Minibinder variants against a pyruvate-flavodoxin oxidoreductase central domain protein

The target was the pyruvate-flavodoxin oxidoreductase central domain protein from Eubacteriales.

Target sequence: MTEQGIKQRGMAPQGTDTAEAAKPVTAKPVTTKYVLAGFGGQGVLFVGKVLAQAGMMAKKQVTWIPAYGPEMRGGTANCSVIISDRKIGSPTVGKPSVCLTMNQAAYEKFLHTIVPGGVLYVNSSIVADLPGRDDIRIVKAPVNDLAHDLGSAKVANIVMLGIMQALTPSVSDKELEDALMQLAGKKPELAELNRQALKAGMEFANRL

Starting binder sequence: GRFTLEVLLMPPKDYLPDYIEEVKKELLRQIDGADASEIPNIKVDVDKEPDDDPDIGTYTVTLTLDLN

This is the structural model for those sequences.
């Protein structure tokens, strides 16, 4: 089986969106702006650190900024990440293109901040069926249940990271896995569980 | 109490101070119940990461503040 005839700069799509064909031809966006949010203990800050590390390994420009103190009241946690092939003009994120919400409070807080055409990942193990938006993609995944099936609910955050990587990649799968392994570090059994969780998330997303 | 926040920034050469000021402004905007006369002093510690890019530095920046 040959792959000849496939070109990244091939024929532009027909219709009004062909104006986009003048841009650099890549499979990944030039810039991805993330907001990752949930309860403290759901590991959203760690997911942000893994993304940031992966972006640096990919030789891209990166910011990672955790939300400050008032967001931590009531046990909430969130952070923002930017990964970009180009200069990052402002290190802060006002309107994310990719958003991960692990609980209902995060879903409600960030749903309306997402740019049109963006993607929202929702932990459907916890977040009830709520009004959404027609102008974004909402990906629901029962990541607590999937993590439980792997042997620990503690890796639900990494299952969701795997789903995000499969559907909205900003780095290669290898770069993300290497970053995860570097940061999961000192406890080999937890590092292996995180590797399994990442792959399970990717496989779940492939079956969507 | 005292809070320590660690951020990762990759500014173009010589733009780290501008990036730090943008981060400080965002943190001050997020401080619940504060006004300008009560804004805490923010201590900034900068740790430059090893990298080989001549035009962009990689910095771990630690912001430390006391909340009243």
């Amino acid at each position: 089986m040959t792959e000849q005839g496939i070109k990244q700069r091939g024929m532009a799509p027909q219709g009004t969106d062909t104006a986009e064909a003048a841009k650099p031809v890549t499979a990944k966006p030039v810039t991805t702006k993330y907001v990752l949010a949930g309860f403290g203990g759901q590991g959203v800050l760690f997911v942000g650190k893994v993304l940031a590390q992966a972006g640096m390994m990919a030789k891209k420009q990166v910011t990672w900024i955790p939300a400050y103190g008032p967001e931590m009241r009531g046990g909430t946690a969130n952070c923002s990440v930017i990964i970009s092939d180009r200069k990052i003009g402002s290190p802060t994120v006002g309107k994310p293109s990719v958003c991960l919400t692990m609980n209902q409070a995060a879903y409600e807080k960030f749903l309306h901040t997402i740019v049109p055409g963006g993607v929202l990942y929702v932990n459907s193990s916890i977040v009830a069926d709520l009004p959404g938006r027609d102008d974004i993609r909402i990906v629901k995944a029962p990541v607590n249940d999937l993590a439980h099936d792997l042997g620990s609910a503690k890796v639900a955050n990494i299952v969701m990271l795997g789903i995000m990587q499969a559907l909205t990649p900003s780095v290669s799968d290898k770069e993300l896995e290497d970053a995860l392994m570097q940061l999961a570090g000192k406890k080999p059994e937890l590092a292996e569980l995180n590797r399994q969780a990442l792959k399970a998330g990717m496989e779940f997303a492939n079956r969507l | 109490g005292r809070f320590t926040l660690e951020v990762l920034l990759m500014p173009p050469k010589d733009y780290l101070p501008d990036y730090i000021e943008e981060v400080k402004k965002e943190l001050l905007r997020q401080i619940d119940g504060a006004d300008a006369s009560e804004i805490p002093n923010i201590k900034v510690d900068v740790d430059k990461e090893p990298d080989d890019d001549p035009d962009i530095g990689t910095y771990t920046v630690t912001l430390t503040l006391d909340l009243n």

Every gain, loss and tie described here, like every structure, was estimated by computation rather than measured.

Round 1. M10F gave a poorer predicted binder than the starting design and was dropped. Met10, on the binder's first strand, had rested against Met56 in a target helix and Val62 in a target strand. With phenylalanine the complex could not be modelled reliably, so its contacts were unknown. The rigid ring may have fitted less easily than a flexible chain.

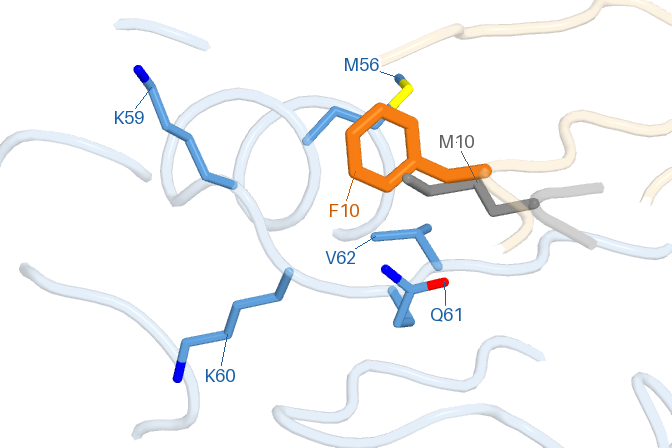
M10F beside target Met56 and Val62, with the old side chain gray, the new one orange and target residues blue. Each close-up shows one of several predicted models, with close polar atoms joined by dashes; the text counts only contacts that most of the models share.

Round 2. I31F left predicted binding about level with the starting design. Ile31, in a binder loop, had touched target Tyr68, whereas phenylalanine found no consistent partner. That contact therefore appeared to contribute little, and Ile31 stayed.

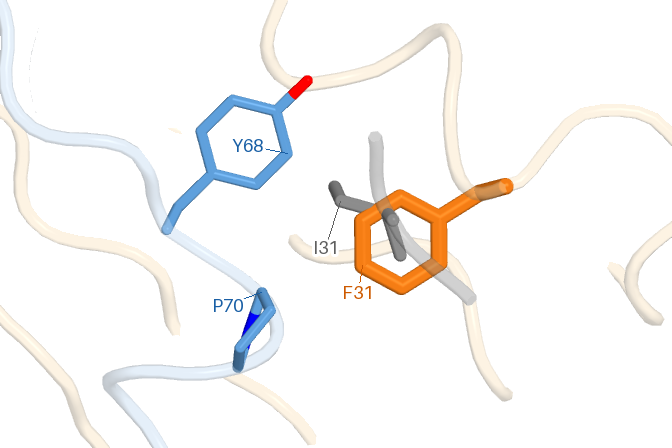
I31F with target Tyr68 and Pro70.

Round 3. Y19M produced a better predicted binder and became the best design so far. Tyr19, on the binder's first helix, had lain against target Ile88 and Pro91 and hydrogen-bonded to the Ile88 backbone. Methionine gave up that bond and Pro91, kept the side-chain contact with Ile88 and reached target Thr63. Elsewhere, binder Tyr15 gained a hydrogen bond to the backbone of target Gly89, and binder Gln30 met target Ala67. A slimmer, flexible side chain may have let the helix settle more favorably.

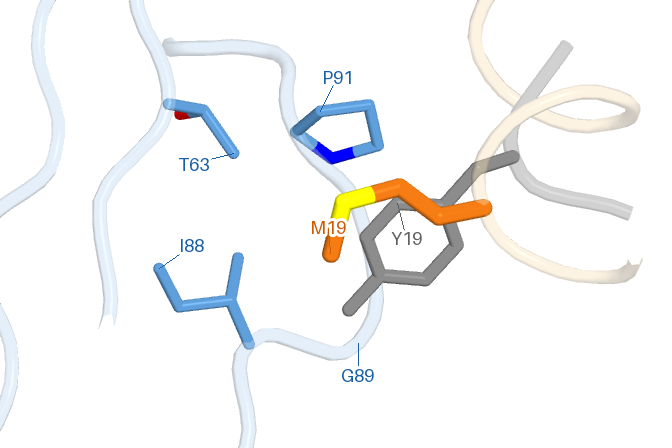
Y19M among target Thr63, Ile88 and Pro91.

Round 4. L8E made a far poorer predicted binder than the best design so far and was discarded. Leu8, on the binder's first strand, had leaned on target Trp64 while their backbones shared a hydrogen bond. No dependable binding arrangement emerged for the glutamate variant. Placing a charge against the indole ring, where it would be partly deprived of water, plausibly disrupted this strand pairing.

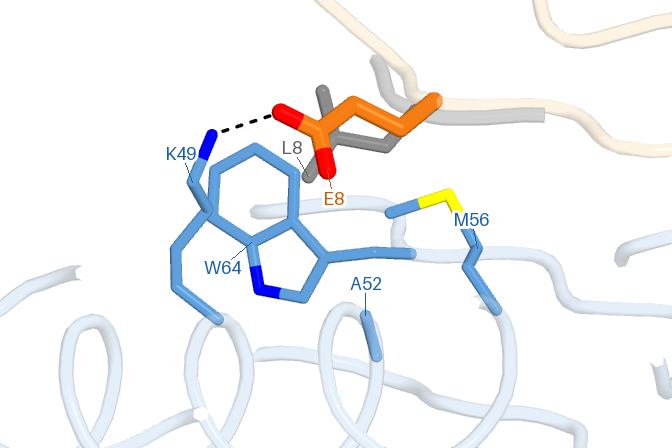
L8E near target Lys49, Ala52, Met56 and Trp64.

Round 5. With Y15Q the design was a better predicted binder, and the mutation was carried forward alongside Y19M. Tyr15, on the binder's first helix, had contacted target Lys87 and hydrogen-bonded to the backbone of Gly89. Glutamine retained Lys87 and bonded to the backbone of target Ile88 instead. A smaller polar side chain may have suited this loop, although the change of partner alone did not establish the cause.

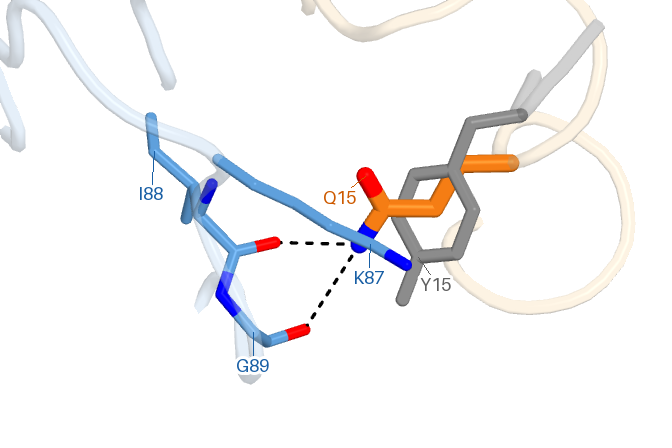
Y15Q beside target Lys87, Ile88 and Gly89.

Round 6. Q30Y resulted in a much poorer predicted binder, so Gln30 was retained. From the binder's first helix, this glutamine had hydrogen-bonded to the backbone of target Pro66 and touched Ala67. The tyrosine variant's placement on the target was too uncertain to interpret. A bulky ring probably could not substitute for a narrow amide so near the target's main chain.

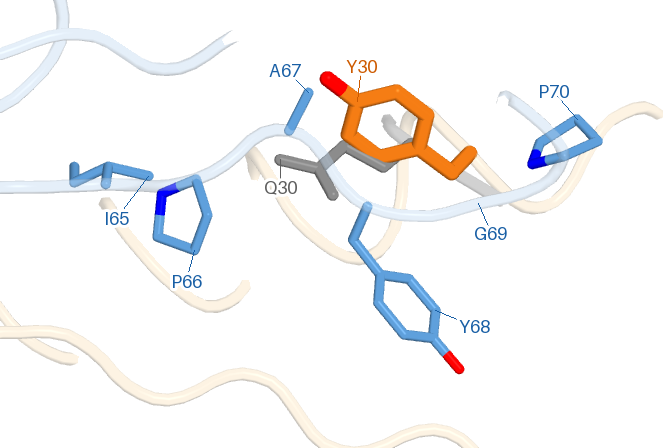
Q30Y with target Pro66, Ala67 and Tyr68.

Round 7. M10R yielded a far better predicted binder, making M10R/Y15Q/Y19M the best design so far. Arginine preserved methionine's contacts with target Met56 and Val62, including the main-chain hydrogen bond to Val62. It also lay against target Lys59 and hydrogen-bonded to the backbones of Lys59 and Lys60. Its hydrocarbon stem apparently did methionine's job while its guanidinium tip supplied donors for the loop's carbonyl oxygens. Neighboring lysines need not exclude a positive group when their backbone is its partner.

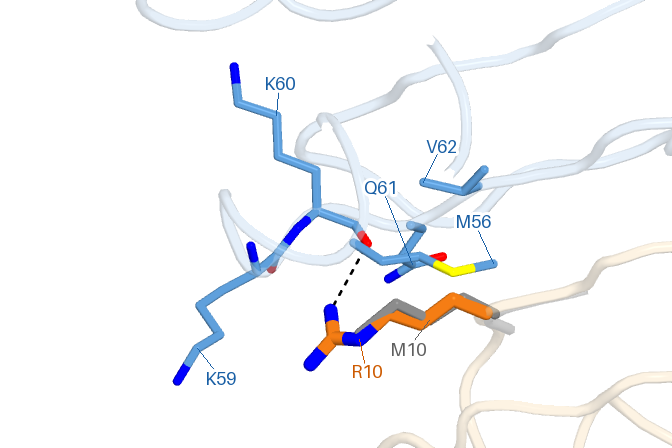
M10R with target Met56, Lys59, Lys60 and Val62.

Round 8. The F3L variant was a poorer predicted binder and was set aside. In the best design so far, Phe3 on the binder's first strand had no persistent contact with the target, while leucine touched target Tyr68. The contacts did not explain the decline.

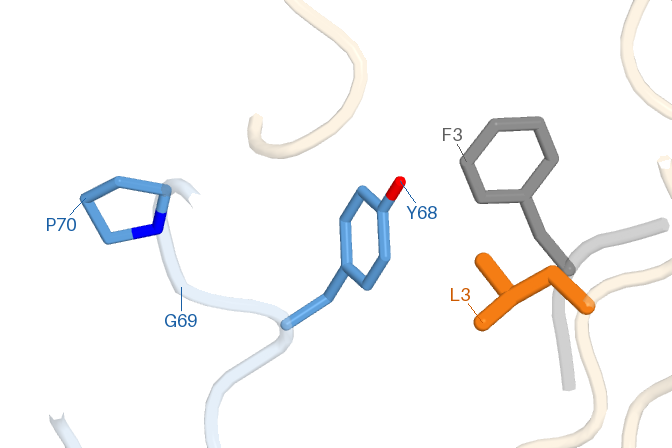
F3L near target Tyr68, Gly69 and Pro70.

Round 9. M19W led to a poorer predicted binder, and Met19 remained. Tryptophan kept the contacts with target Thr63 and Ile88 and added Pro91, but binder Gln15 lost its hydrogen bond to the Ile88 backbone. Tyrosine and tryptophan had now both reached Pro91 and both fared worse than methionine, suggesting that a large ring here interfered with the seating of the helix.

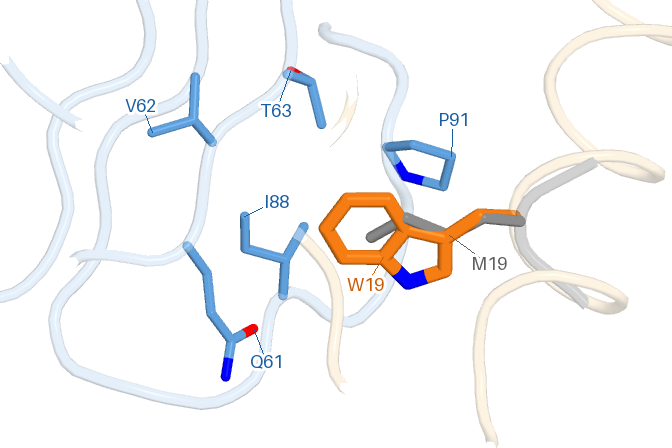
M19W among target Thr63, Ile88 and Pro91.

Round 10. Q15H gave a comparable predicted binder and was not adopted. Histidine stayed against target Lys87 but lacked glutamine's hydrogen bond to the backbone of target Ile88. That bond thus seemed dispensable, and the gain in round 5 may have owed more to replacing tyrosine with something smaller. Its loss was also unlikely to account for round 9 by itself.

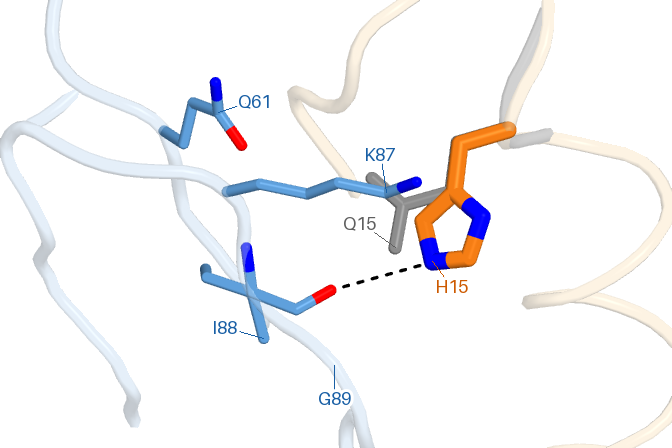
Q15H beside target Lys87, Ile88 and Gly89.

Round 11. After V23I, predicted binding was essentially unchanged. Val23, on the binder's first helix, had only grazed target Ile65 and Pro91, and isoleucine's extra carbon brought fuller contact with both. The site seemed to have room for the larger residue without rewarding it, and valine was kept.

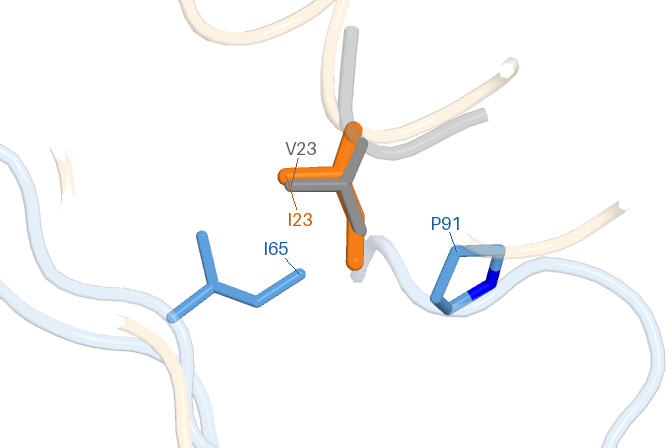
V23I with target Ile65 and Pro91.

Round 12. L8V was neither a better nor a poorer predicted binder, leaving Leu8 in place. Valine maintained both the backbone hydrogen bond and the side-chain contact with target Trp64. It also touched target Met56, while Thr58 in a binder loop lost its own contact with that residue. Set against L8E, this suggested that nonpolar character mattered more at binder position 8 than exact size.

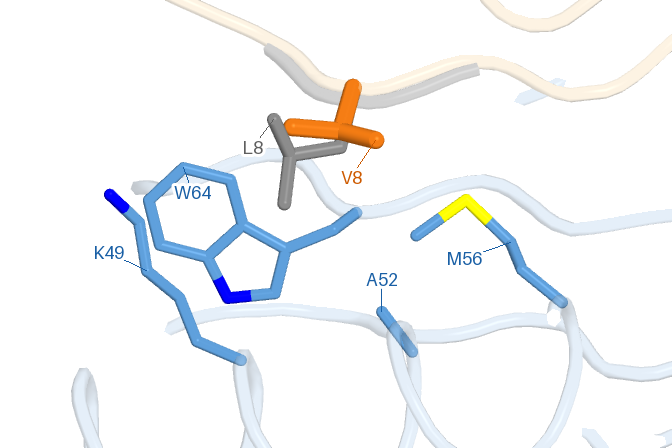
L8V near target Met56 and Trp64.

Round 13. F3H produced a similar predicted binder to the best design so far and was not carried forward. Unlike Phe3, histidine settled against target Tyr68 and hydrogen-bonded to it, and binder Gln30 also came into contact with that tyrosine. As with leucine in round 8, engaging Tyr68 from this position brought no predicted benefit.

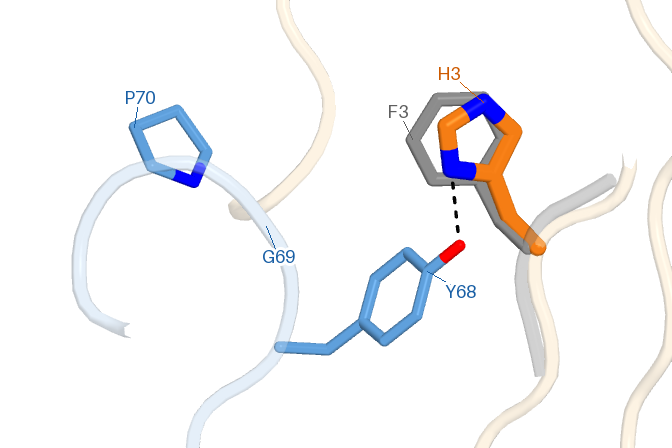
F3H near target Tyr68, Gly69 and Pro70.

Round 14. R10Q made the design a far poorer predicted binder and was rejected. Glutamine held on to target Met56 and Val62, kept the strand pairing and added a hydrogen bond to the Val62 backbone. However, all of arginine's interactions with target Lys59 and Lys60 disappeared, as did the bond from binder Gln15 to target Ile88. The shorter, neutral side chain apparently could not span the distance to the lysine loop.

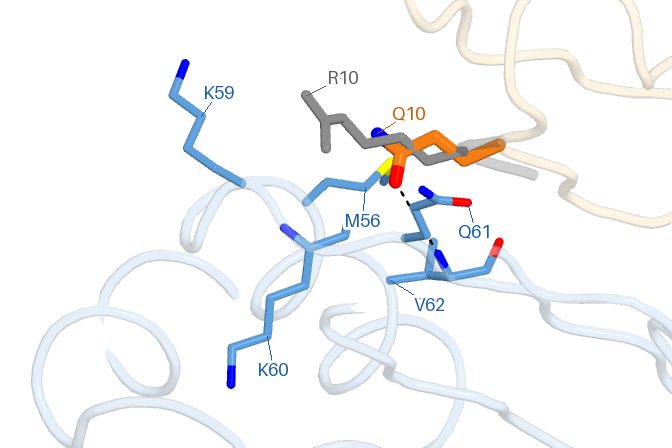
R10Q with target Met56, Lys59, Lys60 and Val62.

Round 15. R10I gave a poorer predicted binder, though the drop was smaller than with glutamine, and Arg10 stayed. Isoleucine preserved the contacts with target Met56 and Val62 and the main-chain bond to Val62, but its side chain had no donor for the backbones of target Lys59 and Lys60. Its hydrocarbon surface may have matched Met56 and Val62 better than an amide did, limiting the loss.

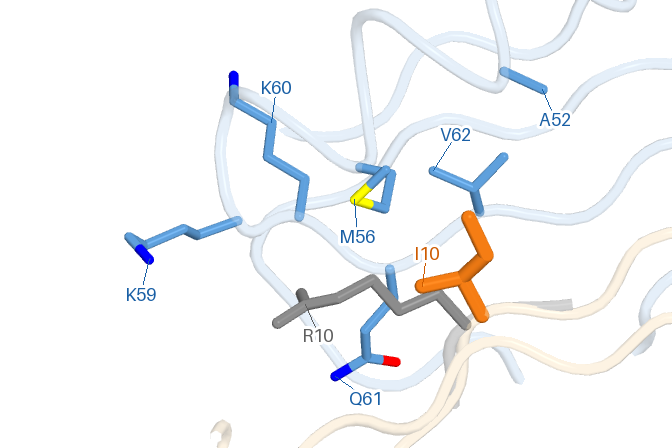
R10I with target Ala52, Met56, Lys59, Lys60 and Val62.

Round 16. E26Y came out as a roughly equivalent predicted binder, so Glu26 was retained. On the binder's first helix, glutamate had touched target Thr92. Tyrosine added target Ile65 and a hydrogen bond to the Pro66 backbone, and binder Phe3, Leu27 and Gln30 all gained contact with target Tyr68. Meanwhile Gln30 lost its bonds to the backbones of target Pro66 and Tyr68 and its contact with Ala67. The gains and losses may have cancelled.

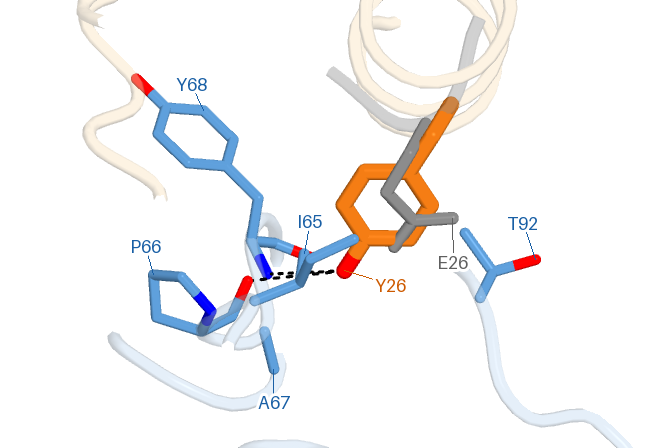
E26Y among target Ile65, Pro66, Tyr68 and Thr92.

Round 17. With R10D the design was a much poorer predicted binder, and the mutation was discarded. Aspartate kept the contact with target Met56 and the main-chain bond to Val62, but lost the side-chain contact with Val62 and everything involving Lys59 and Lys60. Binder Gln15 lost its bond to target Ile88, while binder Val23 gained contact with target Pro91. A short carboxylate cannot donate hydrogen bonds to carbonyls and offers little nonpolar surface, so it probably filled neither of arginine's roles.

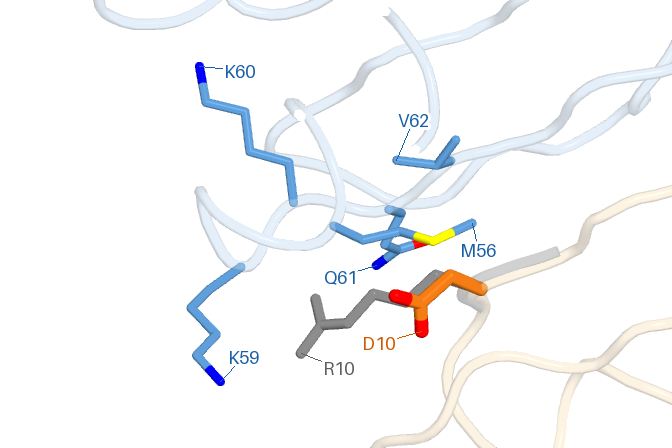
R10D with target Met56, Lys59, Lys60 and Val62.

The best design overall was M10R/Y15Q/Y19M, a far better predicted binder than the start, with a confidently modelled interface.

Final binder sequence: GRFTLEVLLRPPKDQLPDMIEEVKKELLRQIDGADASEIPNIKVDVDKEPDDDPDIGTYTVTLTLDLN

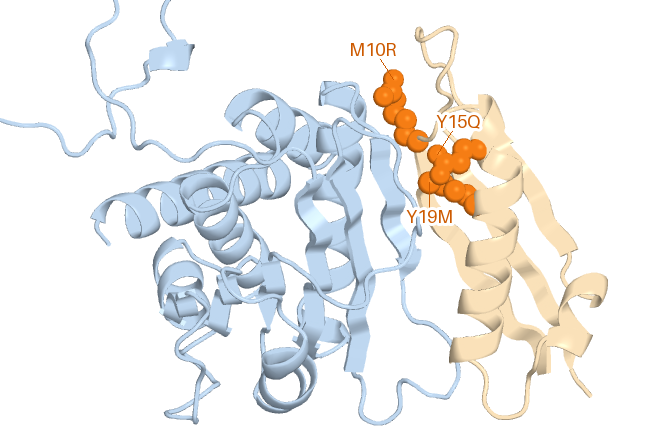
The final complex, with the target pale blue, the binder pale orange and the changed side chains Arg10, Gln15 and Met19 as orange spheres.

The predictions favored a binder strand paired with the target backbone at Val62 and Trp64. Binder position 10 did best with arginine, which both covered target Met56 and Val62 and reached the backbones of Lys59 and Lys60. Phenylalanine and isoleucine were unfavorable there, and glutamine and aspartate strongly so. Binder position 8 called for a nonpolar residue such as leucine or valine against target Trp64, and glutamate was very costly. Binder Leu5, Val7 and Leu9 extended the nonpolar contact along the target strand but were not varied.

On the binder's helix, the predictions favored flexible methionine over a large aromatic at position 19, facing target Thr63 and Ile88. Position 15 did well with a moderately sized polar residue, glutamine or histidine, beside target Lys87. Position 30 strongly preferred glutamine to tyrosine next to the backbone of target Pro66. Additional contacts from binder positions 3, 23 and 26 brought no predicted advantage, and leucine at position 3 was detrimental.